# Minibinder design against a Bacterial toxin 50 domain-containing protein

Target, the Bacterial toxin 50 domain-containing protein from Pseudomonadota: MGTGGVSTQTGTVVYSPNVSQQKQMRHIQGTVLANKSYLNSLDDAQNVLDAYNSGNHRLISENAKQSTVVIEVKGITGRYINTGNPNGLPDVNKPTNIFMIQSSGSPKILPVNPNKGRQ

Starting binder, 64 residues: MSKRERLMKKFIKIAKEYLKNPELKYFVYNNYGSNYGELKTDEDLKDFLESAEYAKEEFKKLKQ

Backbone model:
């Protein structure tokens, strides 16, 4: 961890520098499957990963054993979709700046509930 | 055991946990519902399971 850098903290998970295009297309507008969260473009997904790898993000949580982080990246907006909720919760489709990054060797970016950014 | 069968065993385990602990199910679905969608392919199932395991650990921290 560097001192005096731009970022205040980054997670301990180290991701490959490039988003897995094959995985990511499942979460991109125009190619996403119905009812899944998505980003507008592969470029947006790559910019989220770059923001994490360069420390230009806010770390919300991390599980290194699962190779997973949850971060906020201001300036990049995806859509959080939550439908078919088995507990009777209302369907949700709203903008989010909160993203989960998974799989250290073949990363993908998943928009998640913006409520995780509260704090 | 095939990849599909291995993933299904993990899914069944989590489904049993949700039956025993509906609050966990609610927490996972409410926070990470983007992976809940239709689980038609092995990759859909894998995405769900990764998010569910992450969320379960997060839930444990909240319950202490």
């Amino acid at each position: 961890m560097g001192t005096g850098g731009v970022s205040t903290q980054t997670g301990t998970v180290v991701y490959s520098p490039n988003v897995s295009q094959q995985k990511q297309m499942r979460h991109i507008q125009g190619t996403v499957l119905a009812n899944k969260s998505y980003l507008n473009s592969l470029d947006d997904a790559q910019n989220v990963l770059d923001a994490y790898n360069s420390g230009n993000h806010r770390l919300i949580s991390e599980n290194a054993k699962q190779s997973t982080v949850v971060i906020e990246v201001k300036g990049i907006t995806g859509r959080y979709i939550n439908t078919g909720n088995p507990n009777g919760l209302p369907d949700v489709n709203k903008p989010t700046n909160i993203f989960m990054i998974q799989s250290s060797g073949s990363p993908k970016i998943l928009p998640v509930n913006p409520n995780k950014g509260r704090q | 055991m095939s990849k599909r069968e291995r993933l299904m065993k993990k899914f069944i385990k989590i489904a049993k946990e949700y039956l025993k602990n509906p609050e966990l199910k609610y927490f996972v679905y409410n926070n990470y519902g983007s992976n809940y969608g239709e689980l038609k392919t092995d990759e859909d199932l894998k995405d769900f399971l990764e998010s569910a395991e992450y969320a379960k650990e997060e839930f444990k921290k909240l319950k202490q």

Every structure and every binding effect described here is computed by a model; none has been measured, and none should be taken as an experimental finding.

## The third helix and the loop before it

The starting binder is the baseline for the Y54→Q mutant. Y54 sits in the binder's third helix, but the model does not place the starting binder on the target reliably, so its contacts cannot be stated. The substitution exchanges a large aromatic side chain for a smaller, uncharged polar one. The mutant is expected to bind about as well as the baseline, which stays as it was. The placement remains unreliable with Q54, so the contacts offer no explanation.

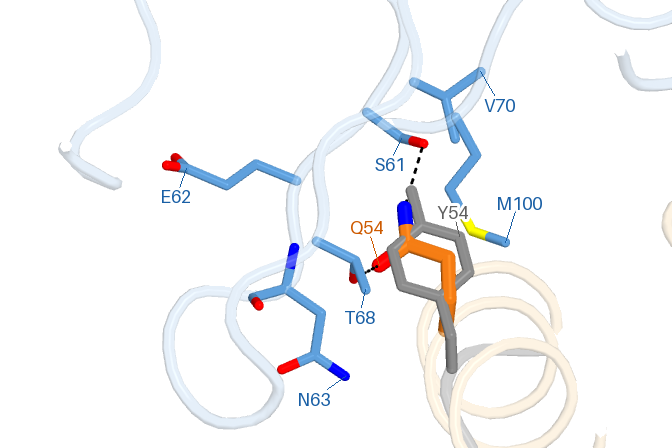
Close-up of Y54→Q, with the old side chain in gray, the new one in orange and the target's S61, E62, N63, T68, V70 and M100 in blue. The close-ups each come from a single predicted structure, whose polar contacts are dashed; a bond that most other predictions lack is treated as absent in the text.

The next mutant carries D47→Y, also in the third helix and about two turns before position 54. The substitution removes a negative charge and puts a bulky aromatic ring in its place. What D47 touches in the starting binder is again uncertain. This mutant is expected to be a weaker binder than the baseline, and the substitution is dropped. No reliable contacts appear for Y47. The loss of an acidic group may matter, since the target is rich in lysine and arginine, but the model does not show this directly.

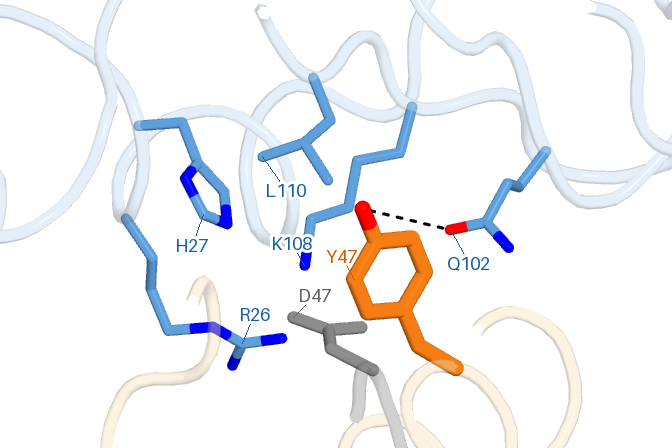
Close-up of D47→Y, with the target's R26, H27, Q102, K108 and L110 drawn.

E57→S lies further along the same helix. It replaces a long, negatively charged side chain with a short, neutral one, and the contacts of E57 are unknown. The predicted binding is essentially unchanged, so the baseline keeps E57. S57 has no dependable contacts either. The result suggests that the charge at 57 is not critical, at least in this background.

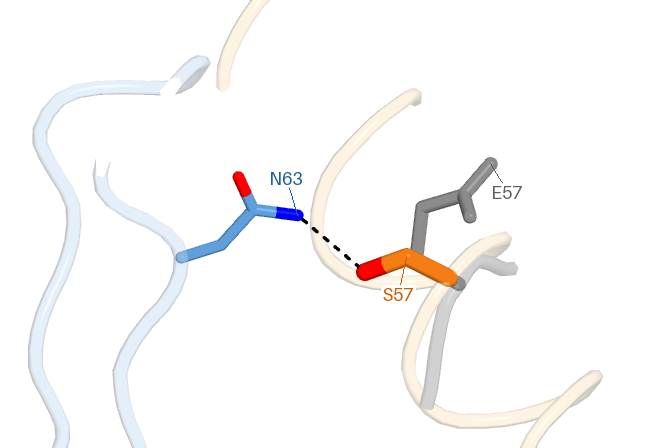
Close-up of E57→S, with the target's N63 drawn.

T41→I falls in the loop leading into the third helix. Threonine and isoleucine are similar in size and both are branched, but isoleucine lacks the hydroxyl group and is fully hydrophobic. No reliable contact is known for T41 in the baseline. The mutant is expected to be a weaker binder, and T41 is retained. The model gives no trustworthy contacts for I41, so the cause stays open; losing a polar group is one possibility.

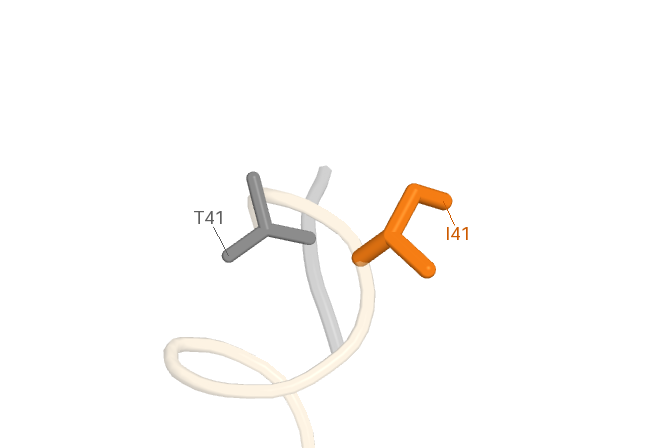
Close-up of T41→I, with the old binder laid onto the new pose and no target residue close enough to be drawn.

S51→K returns to the third helix, one turn after position 47. A small polar side chain becomes a long, flexible, positively charged one. S51 has no reliably modelled contacts. With this substitution the mutant is expected to be a far stronger binder, and it becomes the new baseline. The binder now settles into a usable pose, in which K51 makes only light contact with the target's Q102 and L110. Those contacts seem too slight to account for so large a predicted gain, and the reason is unclear.

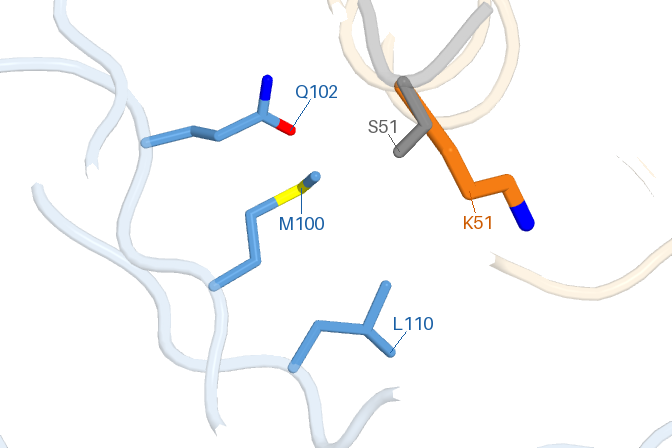
Close-up of S51→K, with the target's M100, Q102 and L110 drawn.

E43→K is made at the start of the third helix, on the baseline that now contains K51. E43 lightly contacts the target's R26. The substitution reverses the charge while keeping a long side chain. The mutant is expected to be a far weaker binder, so E43 stays. K43 actually sits more closely against R26 than E43 did, and the binder's Y26 gains packing against the target's L89. More contact does not help here, probably because lysine and arginine are both positively charged and repel each other.

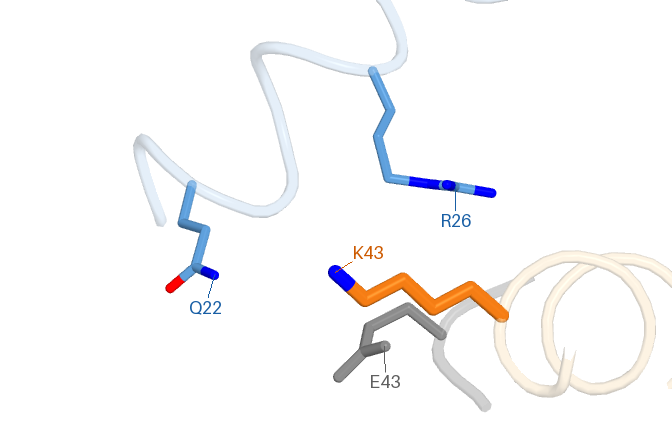
Close-up of E43→K, with the target's Q22 and R26 drawn.

Y54→H revisits position 54 in the K51 background. Here Y54 has clear contacts: its side chain hydrogen-bonds to S61 and to the backbone of E62, and it packs against the target's E62, N63, Q66, T68, V70 and M100. Histidine is smaller but keeps an aromatic ring and polar nitrogens. This mutant is expected to be a stronger binder than the baseline, and H54 is carried forward.

H54 hydrogen-bonds to S61 and T68 and packs against S61, E62, N63, T68, V69, V70 and M100. Elsewhere, Y32 packs on V70, Y26 on L89, and the backbone of D47 bonds to Q102. In exchange, Y32 loses a hydrogen bond to K116, and E50 loses both a salt bridge with K108 and a backbone bond to Q102. A compact ring that is both aromatic and polar plausibly suits this mixed surface, though the changes elsewhere may contribute.

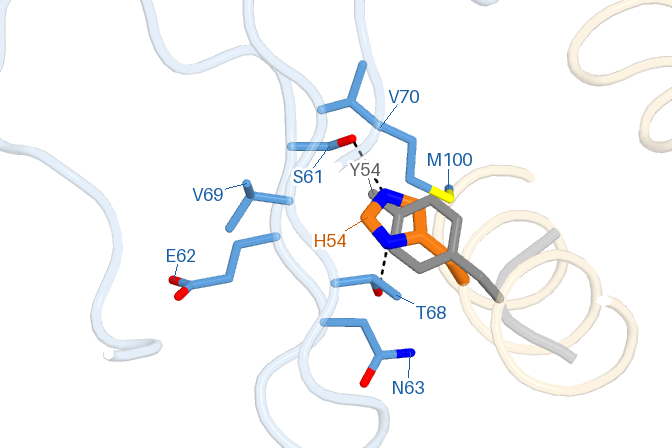
Close-up of Y54→H, with the target's S61, E62, N63, T68, V69, V70 and M100 drawn.

E58→N lies one turn beyond H54. E58 hydrogen-bonds to the target's S61, packs against it, and forms a salt bridge with K116. Asparagine is polar but shorter and uncharged. The mutant is expected to be a far weaker binder, and the baseline keeps E58. The model no longer places N58 dependably. The likely reason is the lost negative charge, since a neutral side chain cannot form the salt bridge with K116.

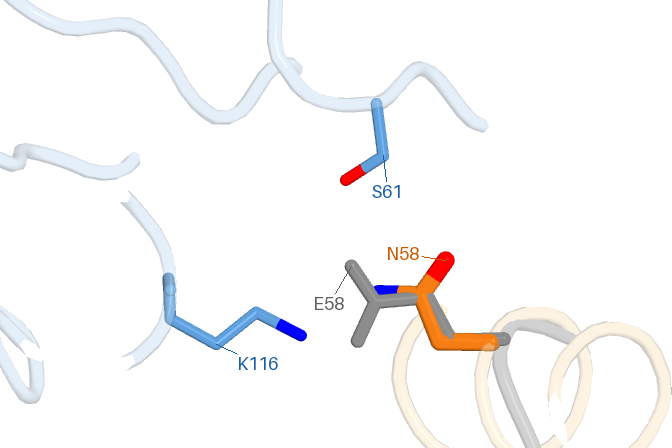
Close-up of E58→N, with the variant laid onto the earlier design's pose and the target's S61 and K116 drawn.

## The loop between the second and third helices

Y36→F removes a single hydroxyl group from an aromatic residue in this loop. Y36 has no lasting contact with the target in the baseline. The mutant is expected to bind about equally well, and Y36 is kept. F36 makes no lasting contact either, which fits the small effect. Around it, Y26 gains packing on N87 and Y29 on P86, and Y32 gains a hydrogen bond to K116, while S34 loses its hydrogen bonds to N82. These shifts appear to balance out.

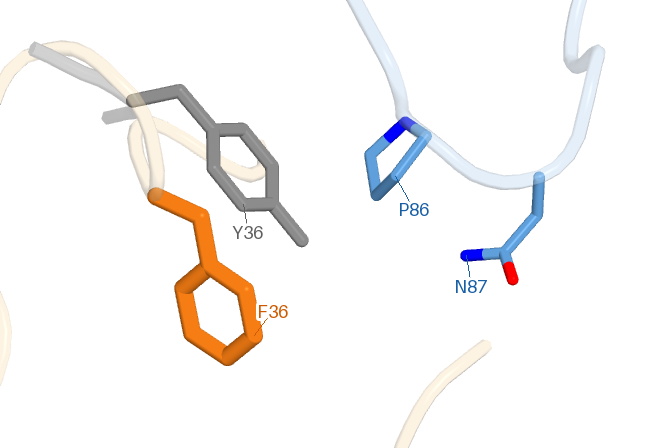
Close-up of Y36→F, with the target's P86 and N87 drawn.

S34→V is in the same loop. S34 hydrogen-bonds to the target's N82 through both its side chain and its backbone. Valine is somewhat larger and has no polar group on its side chain. This mutant is expected to be a weaker binder, and S34 remains in the baseline. V34 only grazes N82 and T83. Y29 now packs on N85, and N35 bonds to the backbone of T83, but D47 loses its backbone bond to Q102 and K51 its packing on M100. Losing the serine's polar contacts may contribute. It is unlikely to be the whole story, because the Y36→F mutant also loses them without a predicted penalty.

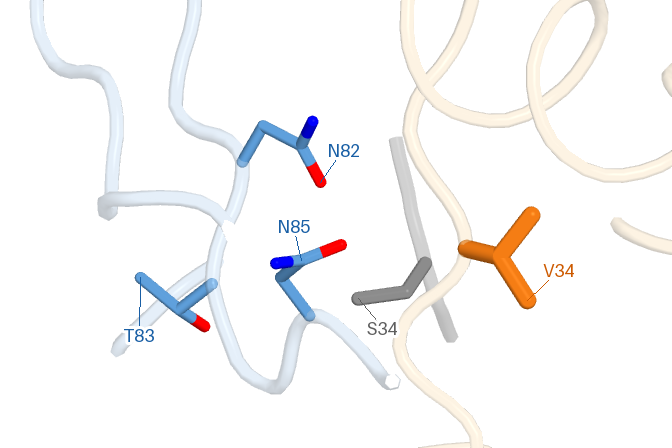
Close-up of S34→V, with the target's N82, T83 and N85 drawn.

## The end of the second helix

N31→Y places a large aromatic side chain near the end of the second helix. In the baseline, N31 forms a backbone-to-backbone hydrogen bond with the target's N113, and it packs against K116. The mutant is expected to be a far weaker binder, so N31 stays. The model offers no dependable contacts for Y31. A side chain this much larger may not fit where asparagine lies close to the target.

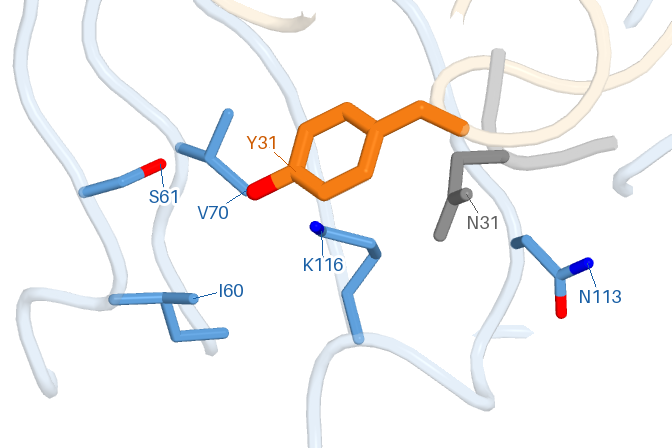
Close-up of N31→Y, with the variant laid onto the earlier design's pose and the target's I60, S61, V70, N113 and K116 drawn.

## The acidic face of the third helix

D47→E keeps the negative charge at position 47 and lengthens the side chain by one carbon. D47 forms a salt bridge with the target's K108, packs against it, and bonds to Q102 through its backbone. The mutant is expected to be a stronger binder, and E47 joins the baseline. E47 keeps all of these contacts and adds a hydrogen bond to H27 and packing on L110. Nearby, E43 gains a salt bridge with K108, and E50 exchanges a hydrogen bond to Q102 for packing against it. The extra reach of glutamate is a reasonable explanation.

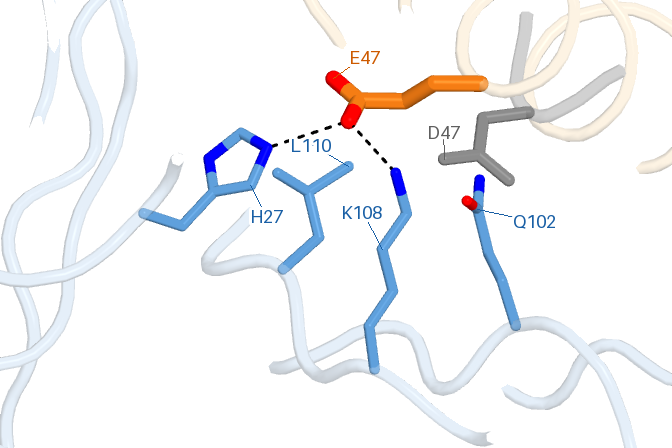
Close-up of D47→E, with the target's H27, Q102, K108 and L110 drawn.

E43→K is tested again, now with H54 and E47 present. E43 packs against the target's K23 and R26 and forms a salt bridge with K108, so it faces three positively charged residues. The mutant is expected to be a far weaker binder, and E43 is retained. K43 has no reliable placement. Charge repulsion is again the likely cause, together with the loss of the salt bridge.

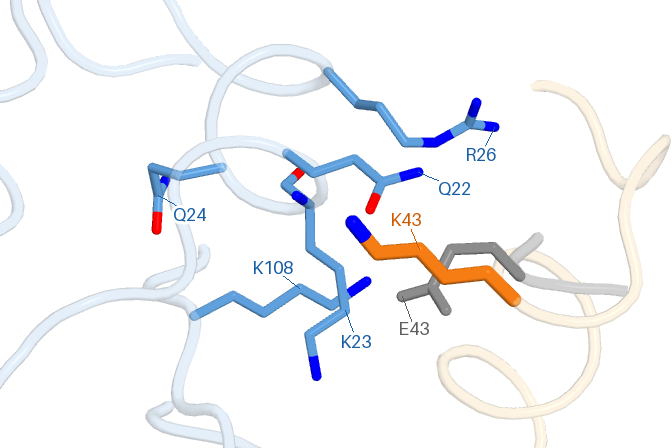
Close-up of E43→K, with the variant laid onto the earlier design's pose and the target's K23, R26, K108, Q22 and Q24 drawn.

## Back on the second helix

N30→I replaces a polar side chain with a greasy one. N30 contacts the target through its backbone, which hydrogen-bonds to Y80 and N113. The mutant is expected to bind about as well as the baseline, and N30 is kept. I30 preserves both backbone bonds and adds packing on L89. The backbone seems to do most of the work here, leaving the side chain fairly free to vary.

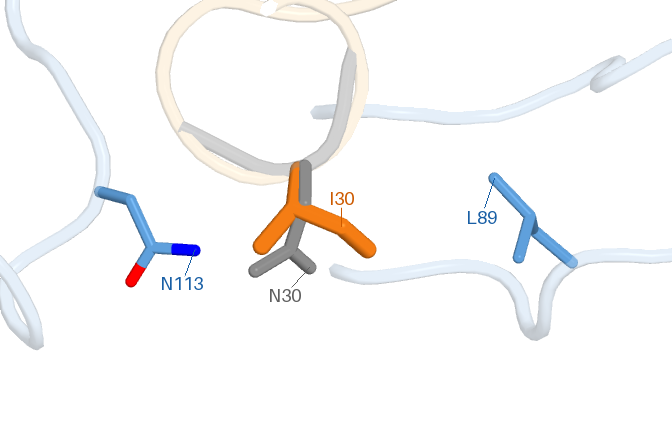
Close-up of N30→I, with the target's L89 and N113 drawn.

## Position 47 on the third helix

E47→R reverses the charge at a position that touches much of the target's basic surface. E47 forms a salt bridge with K108, hydrogen-bonds to H27, packs on K108 and L110, and bonds to Q102 through its backbone. The mutant is expected to be a far weaker binder, and E47 stays. No contacts can be assigned to R47 with confidence. Arginine would bring a positive charge towards K108, so repulsion is the probable reason.

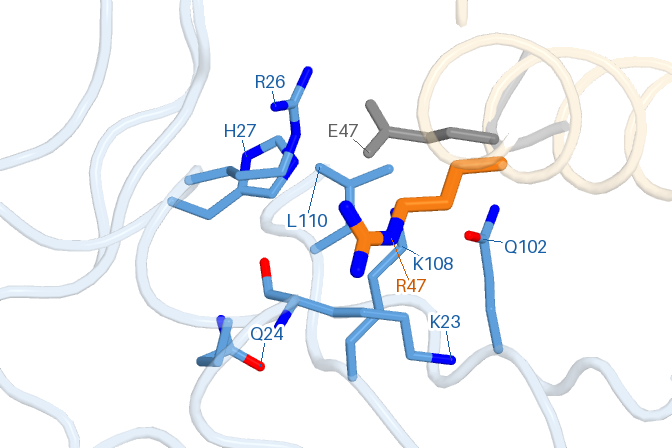
Close-up of E47→R, with the variant laid onto the earlier design's pose and the target's K23, Q24, R26, H27, Q102, K108 and L110 drawn.

## The aromatic residue at position 26

Y26→F removes a hydroxyl group from the second helix. Y26 packs against the target's N87 and L89. Predicted binding barely differs from the baseline, which keeps Y26. F26 still packs on L89 but loses N87, and T41 loses its hydrogen bond to R26. The retained ring probably preserves the main hydrophobic contact, so the hydroxyl appears dispensable.

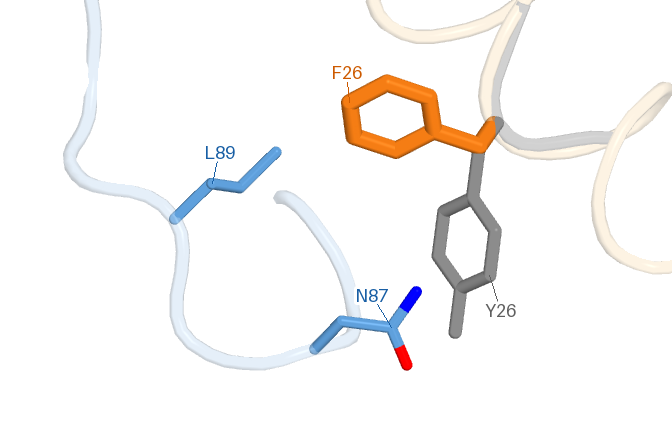
Close-up of Y26→F, with the target's N87 and L89 drawn.

## The resulting design

The best design carries S51→K, Y54→H and D47→E, and is expected to be a far stronger binder than the starting one: MSKRERLMKKFIKIAKEYLKNPELKYFVYNNYGSNYGELKTDEDLKEFLEKAEHAKEEFKKLKQ

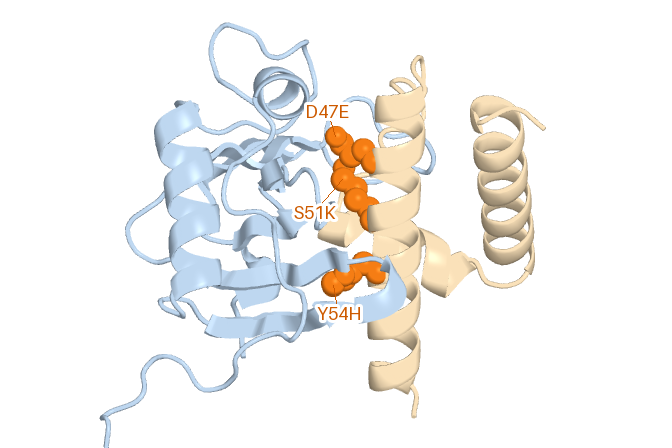
The whole final complex, with the target in pale blue, the binder in pale orange and the side chains that differ from the start as orange spheres.

## What this target wants from a binder

The predictions favor a third helix with acidic side chains facing the target's basic residues. Positions 43, 47 and 58 meet K23, R26, K108 and K116 between them. Lysine at 43, arginine at 47 and asparagine at 58 are each predicted to be far worse, and at 47 glutamate is preferred to aspartate. Acidity is not needed everywhere, since E57 can become serine without a predicted cost.

Position 54 favors a compact, polar aromatic residue, with histidine predicted to be better than tyrosine against S61, T68 and their neighbors. Position 51 favors lysine, although its contacts with M100 and L110 do not explain the size of the benefit. A positive charge can therefore help on this helix, but only away from the positions that pair with the target's basic residues.

On the second helix, the backbone near positions 30 and 31 bonds to Y80 and N113. Position 30 tolerates a hydrophobic side chain, while a bulky ring at 31 is best avoided. An aromatic residue at 26 suits L89, with or without its hydroxyl. In the loop, the predictions favor small, polar S34 over valine and T41 over isoleucine, though the reasons are less certain, and Y36 can lose its hydroxyl freely.